# Mutating an antibody Fv against an Aureispira HPt domain-containing protein

The target is an HPt domain-containing protein from Aureispira: MKLILDLTFIKSVCHDDQDFINEVLDTFLIEMPKDIAQMNQAVTDQDVVIIGRMAHKIKSTLQTLGLFELKELALQIEQLAKVVPPDLSILTLSKEFIKHMDGVYPNAKKLIC

The starting Fv, numbered sequentially along each chain: VH: QVQLVQSGAEVKKPGSSVKVSCKASGGTVKINLLSWVRQAPGQGLEWMGWINSNSGKTNYAQKFQGRVIITADESSNTAYMELNSLKSEDTAVYYCAKRLYRIYYSGGRVVRHNSVIWGQGTMVTVSS VL: DIVLTQTPLSLPVSLGDQASISCRSSQSLDGFLGILRFHWYLQKPGQSPKLLIYKVSNRASGVPDRFSGSGSGTDFTLKISRVEAEDLGVYFCSQRDLSMPWTFGAGTKLELK

Folding the sequences together gives this model.
């Protein structure tokens, strides 16, 4: 699983403004753990609807930060949340996803200048 | 502690040019992306353009395209705004400004410099 | 260009009054990765603008808690719960979409009646 951010898109839209990049990364480091905590609680509660909603929200952020493998995993979780009847694999997949995210935060910190 | 310090006031005749400087000082912060904004007496604020000092890339407001030249000198950490073909309506205070978002780890503390900093302004008076 | 319309343009008050200033955007402001670059500035006579509220609702360093910002979409508000003499001056809203010119409201002069 690739856990290193790709800032190519962010750099292109902000014209390499390092102050803006720092703000994006700091915002990610503050807010993503909150979203992950909500997803983790939904896994504990076996609330497939909330798991899917959180996967959808997190997916967009991961795409923008170039975490494409994690984005694809979030997409799979979102798609599983729509399956009727619910597939127990969504719980296992979500736990795996949440664990991978722990490795992202140190890499994001390294990119703040 | 980052400050933007601008050059002093200028009095100019119509048709001439003015070049205002803006130096970033206090700490190790490079200019990076810096904007110029002006304010005519009793009027609001008007963005003129920005420069990214690292790439030299500029973006000018359409109103000033063709009359404004924004440059930077990385070695002196100074940006410049030159406005040509001055008219009386160019009489204004000219500001440089930048978004500052820096995060430092020092002695187990996290220090954030999160602001928009402005130069003190440079009065340019255009009169016959 | 995004036009910001402030109301009122002049706001006479007595010290201790509550004050409220409105800023309306010509188009919806949605932000980027939770970063909506909508800010409020205070400018006192002979001084440069000073950041008061950043990203809609966050007080800048040293700004007292009697100041609050709110809003979304096209409608934004700055409130002062109890006006003090040091609060007098001209208030500007501003926005800076990533791809658009930096634009400002015309200003609201907060003054003693």
């Amino acid at each position: 699983m690739k856990l290193i951010l790709d800032l190519t898109f962010i750099k292109s839209v902000c014209h390499d403004d390092q102050d803006f990049i720092n703000e994006v990364l700091d915002t990610f480091l503050i807010e993503m753990p909150k979203d992950i905590a909500q997803m983790n609680q939904a896994v504990t509660d076996q609330d497939v609807v909330i798991i899917g909603r959180m996967a959808h929200k997190i997916k967009s952020t991961l795409q923008t930060l170039g975490l494409f493998e994690l984005k694809e995993l979030a997409l799979q979780i979102e798609q599983l949340a729509k399956v009727v009847p619910p597939d127990l694999s969504i719980l296992t997949l979500s736990k795996e996803f949440i664990k991978h995210m722990d490795g992202v935060y140190p890499n994001a910190k390294k990119l703040i200048c | 502690q980052v400050q933007l310090v601008q050059s002093g006031a200028e009095v100019k005749k119509p048709g001439s040019s003015v070049k205002v400087s803006c130096k970033a000082s206090g700490g190790t912060v490079k200019i990076n992306l810096l904007s110029w904004v002006r304010q005519a007496p009793g009027q609001g604020l008007e963005w003129m353009g920005w420069i990214n000092s690292n790439s030299g890339k500029t973006n000018y407001a359409q109103k000033f395209q063709g009359r404004v030249i924004i440059t930077a000198d990385e070695s002196s950490n100074t940006a410049y705004m030159e406005l040509n073909s001055l008219k009386s309506e160019d009489t204004a205070v000219y500001y440089c400004a930048k978004r500052l978002y820096r995060i430092y780890y020092s002695g187990g503390r996290v220090v954030r410099h999160n602001s928009v900093i402005w130069g003190q302004g440079t009065m340019v008076t255009v009169s016959s | 260009d995004i036009v910001l319309t402030q109301t009122p343009l002049s706001l006479p008050v007595s010290l201790g009054d509550q004050a409220s200033i409105s800023c309306r955007s010509s188009q919806s402001l949605d932000g980027f990765l939770g970063i909506l670059r909508f800010h409020w500035y205070l400018q006192k006579p002979g001084q440069s603008p000073k950041l008061l509220i950043y990203k809609v609702s966050n007080r800048a360093s040293g700004v007292p808690d009697r100041f609050s910002g709110s809003g979304s979409g096209t409608d934004f508000t700055l409130k002062i719960s109890r006006v003090e003499a040091e609060d007098l001056g001209v208030y500007f809203c501003s926005q800076r979409d990533l791809s658009m010119p930096w634009t400002f409201g015309a200003g609201t002069k907060l003054e003693l009646k």

Every structure and effect described here comes from computational prediction rather than measurement.

## Heavy Tyr101His/Arg112Phe

Both positions lie in CDR-H3. Tyr101 rests against target Asp19, Asn22, Glu23 and Asp26, hydrogen-bonding to all but Glu23, while Arg112 forms a salt bridge with Asp26.

Were the binder to take on these mutations, the predicted result would be a large loss of binding. No reliable pose emerges, so contacts cannot explain why. The starting design remains the parent sequence, which is replaced only when a variant outperforms it.

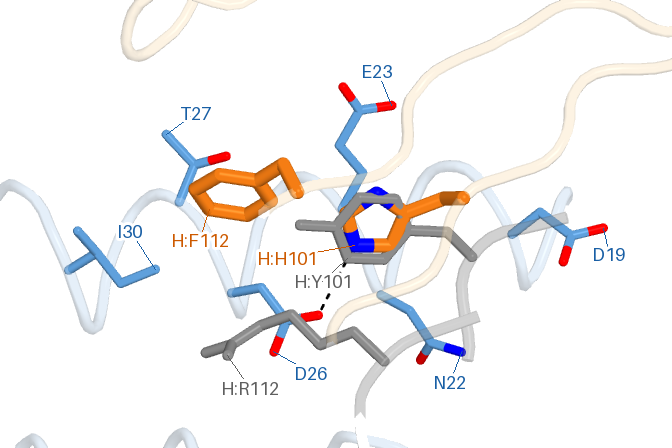
Heavy Tyr101His/Arg112Phe near target Asp19, Asn22, Glu23 and Asp26, with old side chains gray, new ones orange and target residues blue. In every panel, a dashed line is a polar contact in that particular model; a bond that most other predictions lack is treated as absent in the text.

## Heavy Leu33Arg/Tyr101Phe

Leu33 in CDR-H1 lies against target Asp17, and Tyr101 donates a hydrogen bond to target Asp26.

This variant is predicted to bind much worse. Arg33 gains a salt bridge with Asp17, but Phe101, lacking a hydroxyl, cannot bond to Asp26. Its backbone bonds to target Asp19 and Asn22 also disappear. These losses may outweigh the new charge pair.

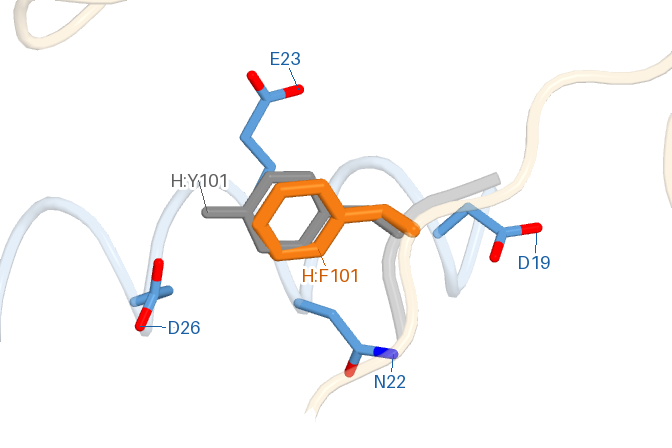
Heavy Tyr101Phe beside target Asp19, Asn22, Glu23 and Asp26.

## Heavy Leu100Thr/Arg102Phe

In CDR-H3, Leu100 only grazes target Asp19, whereas Arg102 forms a salt bridge with it.

With these mutations in place, modelled binding is weaker than for the parent sequence. Thr100 stays peripheral, Phe102 finds no lasting partner, and heavy Tyr101 stops packing against Asp19. A new hydrogen bond from heavy Asn32 to Asp19 apparently cannot replace the salt bridge.

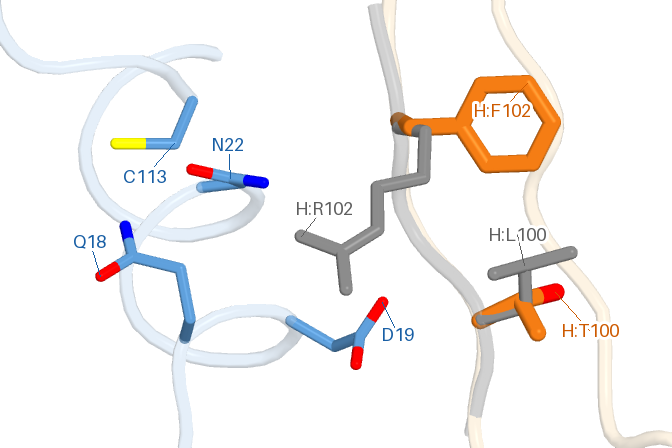
Heavy Leu100Thr/Arg102Phe near target Gln18, Asp19 and Asn22.

## Light Phe32Leu/Ile35Gly

These CDR-L1 residues cover a largely hydrophobic patch. Phe32 touches target Phe9, Ile10, Phe20 and Thr64, and Ile35 touches Phe20, Glu23 and Val24.

The resulting binder is expected to bind far more weakly than the parent sequence. The pose changes, moving Leu32 to target Thr27, Phe28 and Leu65, while Gly35 holds no stable contact. Shrinking both side chains probably leaves the original patch poorly filled.

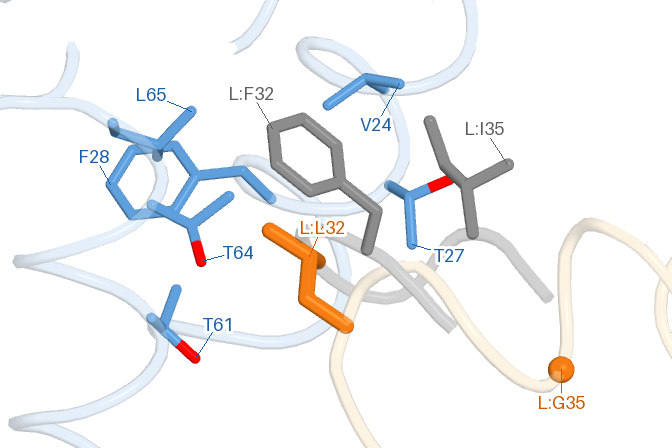
Light Phe32Leu/Ile35Gly near target Val24, Thr27, Phe28 and Leu65, with the old binder superimposed on the new pose.

## Heavy Leu100Ile/Arg102Tyr

Leu100 sits at the edge of target Asp19, the salt-bridge partner of Arg102.

Predicted affinity following these mutations turns out lower. Ile100 remains marginal, and Tyr102 merely brushes target Asn22. Both variants at this pair of positions remove the positive charge, suggesting that Asp19 favors a cation over an aromatic ring at 102, although position 100 changes each time too.

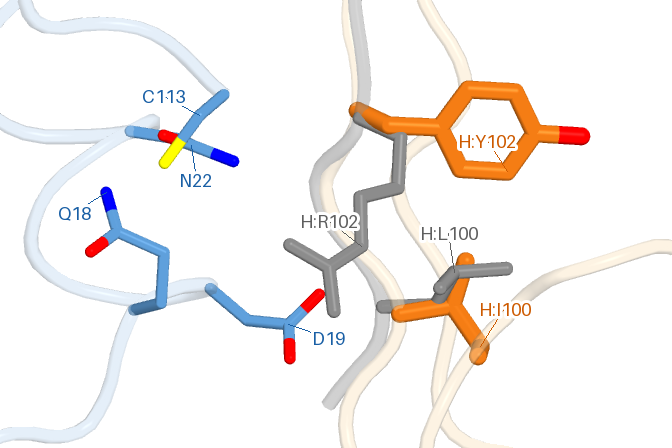
Heavy Leu100Ile/Arg102Tyr near target Gln18, Asp19 and Asn22.

## Heavy Tyr101Lys/light Phe32Leu

Heavy Tyr101 spans the target helix from Asp19 to Asp26, and light Phe32 covers the patch around target Phe9 and Ile10.

The modelled interaction suffers greatly. The binder repositions, leaving Lys101 without a steady partner and Leu32 against target Ile10, Phe20 and Val24. Heavy Lys98 loses its salt bridge to target Asp19. Flexible lysine and smaller leucine may lack the broad surfaces that seat these loops.

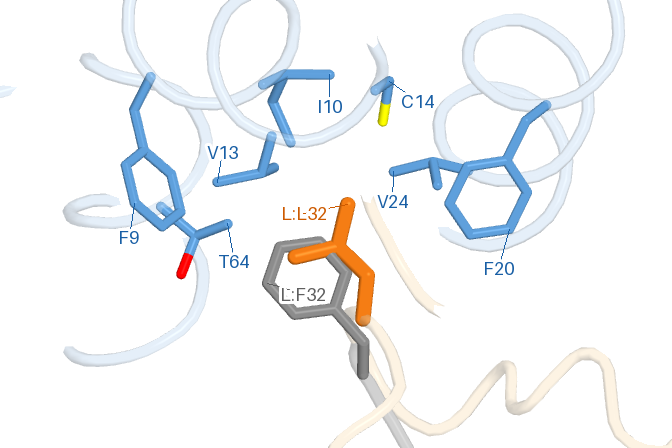
Light Phe32Leu among target Phe9, Ile10, Phe20 and Val24.

## Heavy Arg112Leu/light Arg37His

Heavy Arg112 pairs with target Asp26, while light Arg37 in CDR-L1 leans on target Phe20.

Adopting these mutations would bring a large predicted loss of binding. The pose is too uncertain for contacts to be read. Removing positive charge opposite an acidic surface is a plausible cause, but only a guess.

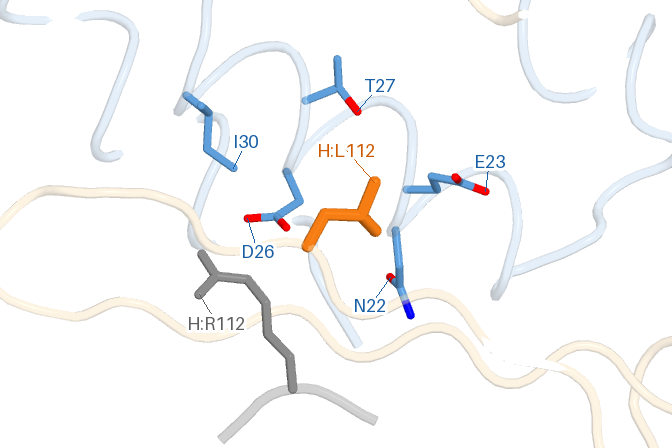
Heavy Arg112Leu near target Glu23, Asp26 and Ile30, with the variant superimposed on the earlier pose.

## Heavy Trp50Pro/light Phe32Trp

Heavy Trp50 in CDR-H2 packs against His15 in a target loop, and light Phe32 lies against target Phe9, Ile10, Phe20 and Thr64.

The variant binds worse in the prediction. In an altered pose, Pro50 scarcely reaches His15, while Trp32 moves to target Val24, Thr27, Glu31 and Thr61, hydrogen-bonding to Thr61. The larger ring may fit the original patch poorly, or losing Trp50 may loosen the grip on the loop.

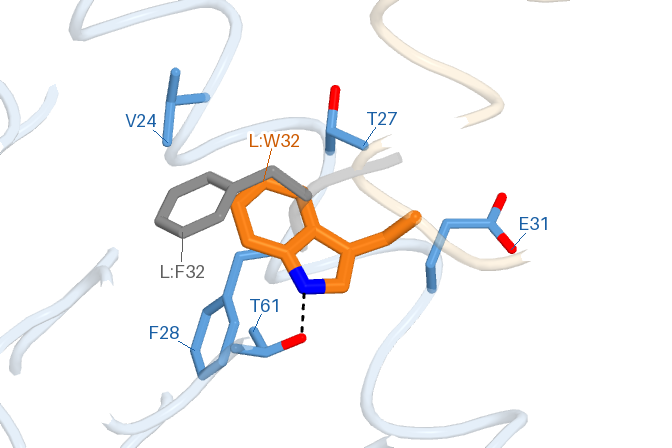
Light Phe32Trp near target Val24, Thr27, Glu31 and Thr61, with the old binder superimposed on the new pose.

## Heavy Leu33Ser/Leu100Asn

Leu33 contacts target Asp17, and Leu100 makes only glancing contact with target Asp19.

With this pair in place, computed binding is far weaker than for the parent sequence. Ser33 hydrogen-bonds to Asp19, Asn100 has no consistent contact, and heavy Tyr101 loses its hold on Asp19. The leucines may help support the loops in a way that small polar residues cannot.

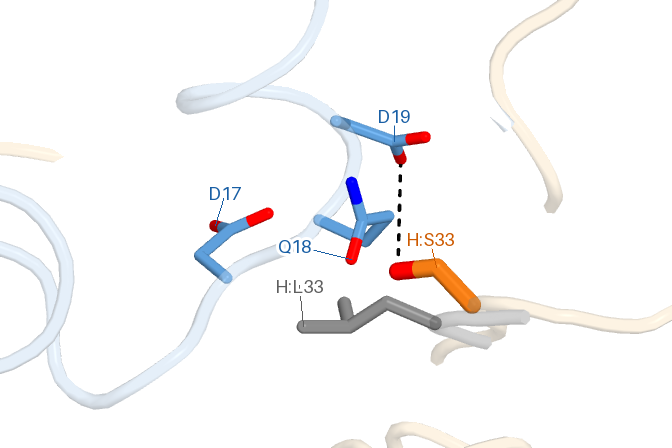
Heavy Leu33Ser near target Asp17, Gln18 and Asp19, with the old binder superimposed on the new pose.

## Heavy Asn32Lys/Tyr101Lys

Asn32 in CDR-H1 skims target Gln18 and Asp19, while Tyr101 packs and hydrogen-bonds along the same helix.

This binder is predicted to bind much more weakly than the parent sequence. Lys32 just reaches target Cys113, and Lys101 forms salt bridges with target Glu23 and Asp26. However, the pose moves, and heavy Asn52 and Lys98 lose their bonds to target His15 and Asp19, respectively. Complementary charge seems a poor substitute for tyrosine's fit.

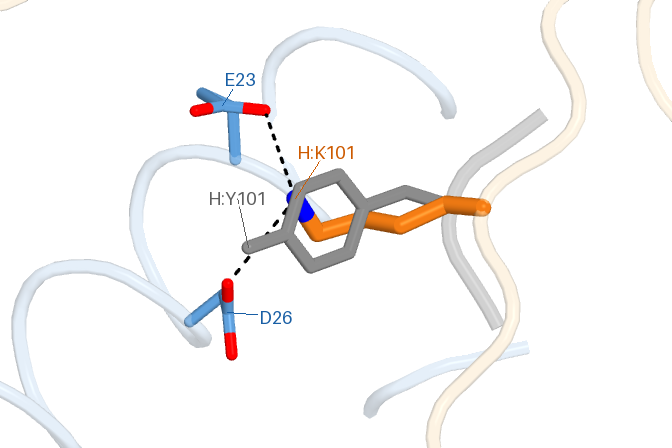
Heavy Tyr101Lys beside target Glu23 and Asp26, with the old binder superimposed on the new pose.

## Heavy Arg99Tyr/light Ile35Val

Heavy Arg99 in CDR-H3 forms a salt bridge with target Glu23, and light Ile35 contacts target Phe20, Glu23 and Val24.

Predicted affinity turns out higher, making this variant the parent sequence. Tyr99 hydrogen-bonds to Glu23 and packs against both it and target Asp19. Val35 keeps isoleucine's contacts and adds target Thr27. Heavy Asn114 now bonds to Glu23, and heavy Arg112 packs against target Asp26 and Ile30. Broader packing with a polar partner for Glu23 probably repays the lost salt bridge, though neither mutation is tested alone.

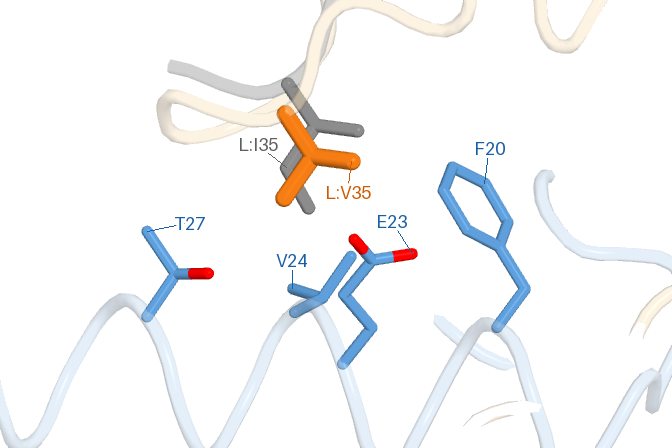
Light Ile35Val against target Phe20, Glu23, Val24 and Thr27.

## Heavy Asn52Pro/light Arg37Ile

Heavy Asn52 in CDR-H2 hydrogen-bonds to the backbone of target His15 and Asp16, while light Arg37 rests on target Phe20.

The predicted interaction suffers badly. Neither new residue keeps a stable contact, the binder shifts, and heavy Lys98 and Tyr101 release target Asp19. Proline cannot donate hydrogen bonds, and isoleucine lacks arginine's reach, so either could unsettle the pose.

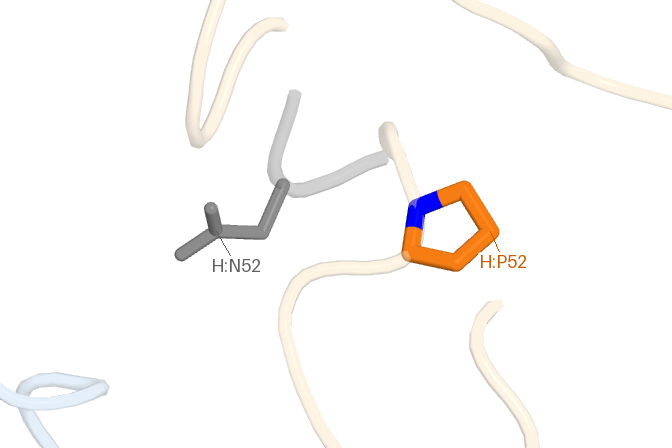
Heavy Asn52Pro, with the old binder superimposed on the new pose and no target residue close enough to draw.

## Heavy Asn32Leu/Asn114Tyr

Asn32 lies at the fringe of target Gln18 and Asp19, and Asn114 in CDR-H3 hydrogen-bonds to target Glu23.

Were the binder to take on these mutations, modelled binding would fall sharply. Leu32 remains peripheral, and Tyr114 packs against Glu23 without the hydrogen bond, while light Arg37 gains a salt bridge to Glu23. A compact polar residue may suit position 114 better, but these modest changes do not fully explain the drop.

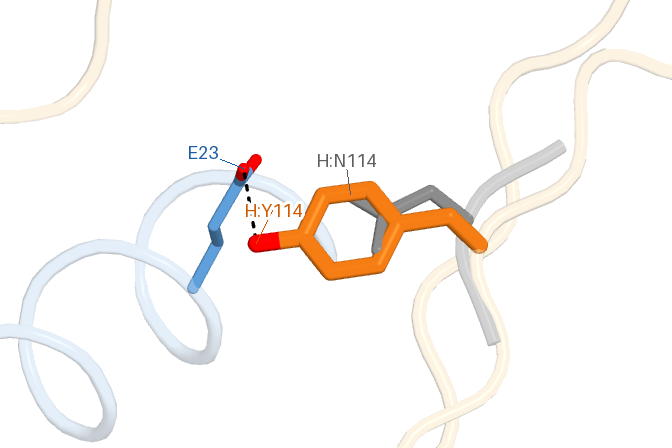
Heavy Asn114Tyr beside target Glu23.

## Heavy Leu33Tyr/light Leu98Lys

Heavy Leu33 touches target Asp17. Light Leu98 in CDR-L3 packs against target Val13 and Phe20, and its backbone hydrogen-bonds to His15.

This variant is predicted to bind better and becomes the parent sequence. Tyr33 retains the Asp17 contact, Lys98 only brushes Val13 and Phe20, and light Ser99 now packs against Val13. The contacts do not clearly explain the gain. Tyrosine's broader face or added positive charge near an acidic target might contribute.

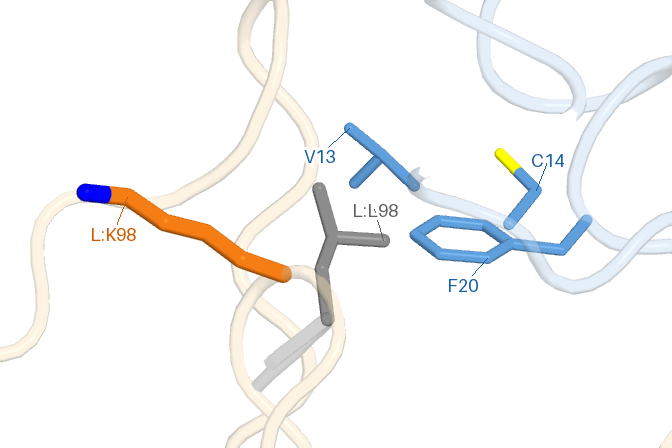
Light Leu98Lys near target Val13, Cys14 and Phe20.

## The resulting design

The best design carries heavy Leu33Tyr/Arg99Tyr and light Ile35Val/Leu98Lys. It has a confidently modelled interface and is predicted to bind far better than the starting Fv.

Its sequence is: VH: QVQLVQSGAEVKKPGSSVKVSCKASGGTVKINYLSWVRQAPGQGLEWMGWINSNSGKTNYAQKFQGRVIITADESSNTAYMELNSLKSEDTAVYYCAKYLYRIYYSGGRVVRHNSVIWGQGTMVTVSS VL: DIVLTQTPLSLPVSLGDQASISCRSSQSLDGFLGVLRFHWYLQKPGQSPKLLIYKVSNRASGVPDRFSGSGSGTDFTLKISRVEAEDLGVYFCSQRDKSMPWTFGAGTKLELK

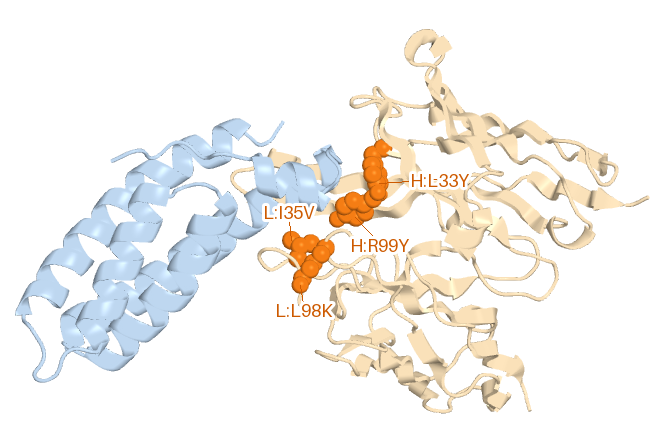
The final complex, with the target pale blue, the binder pale orange and side chains that differ from the start as orange spheres.

## What the target wants from a binder

Along the target helix bearing Asp19, Glu23 and Asp26, the predictions favor packing combined with polar bonds. That means tyrosines at heavy 99 and 101, arginines at heavy 102 and 112, and a compact hydrogen-bonding residue at heavy 114. Light Lys55 supplies a salt bridge to Glu23.

For the hydrophobic patch around target Phe9, Ile10, Phe20 and Val24, they favor phenylalanine at light 32 and aliphatic residues at light 33 and 35, with light Arg37 lying against Phe20. The target's His15–Asp17 loop is best served by aromatic rings at heavy 33 and 50 and a hydrogen-bond donor at heavy 52.

The predictions disfavor replacing heavy Tyr101, resizing light Phe32, removing the arginines at heavy 102 and 112 or light 37, and introducing proline or glycine at the contact sites tested. A new salt bridge does not guarantee a gain. Because all mutations come in pairs, each single-position preference remains an inference.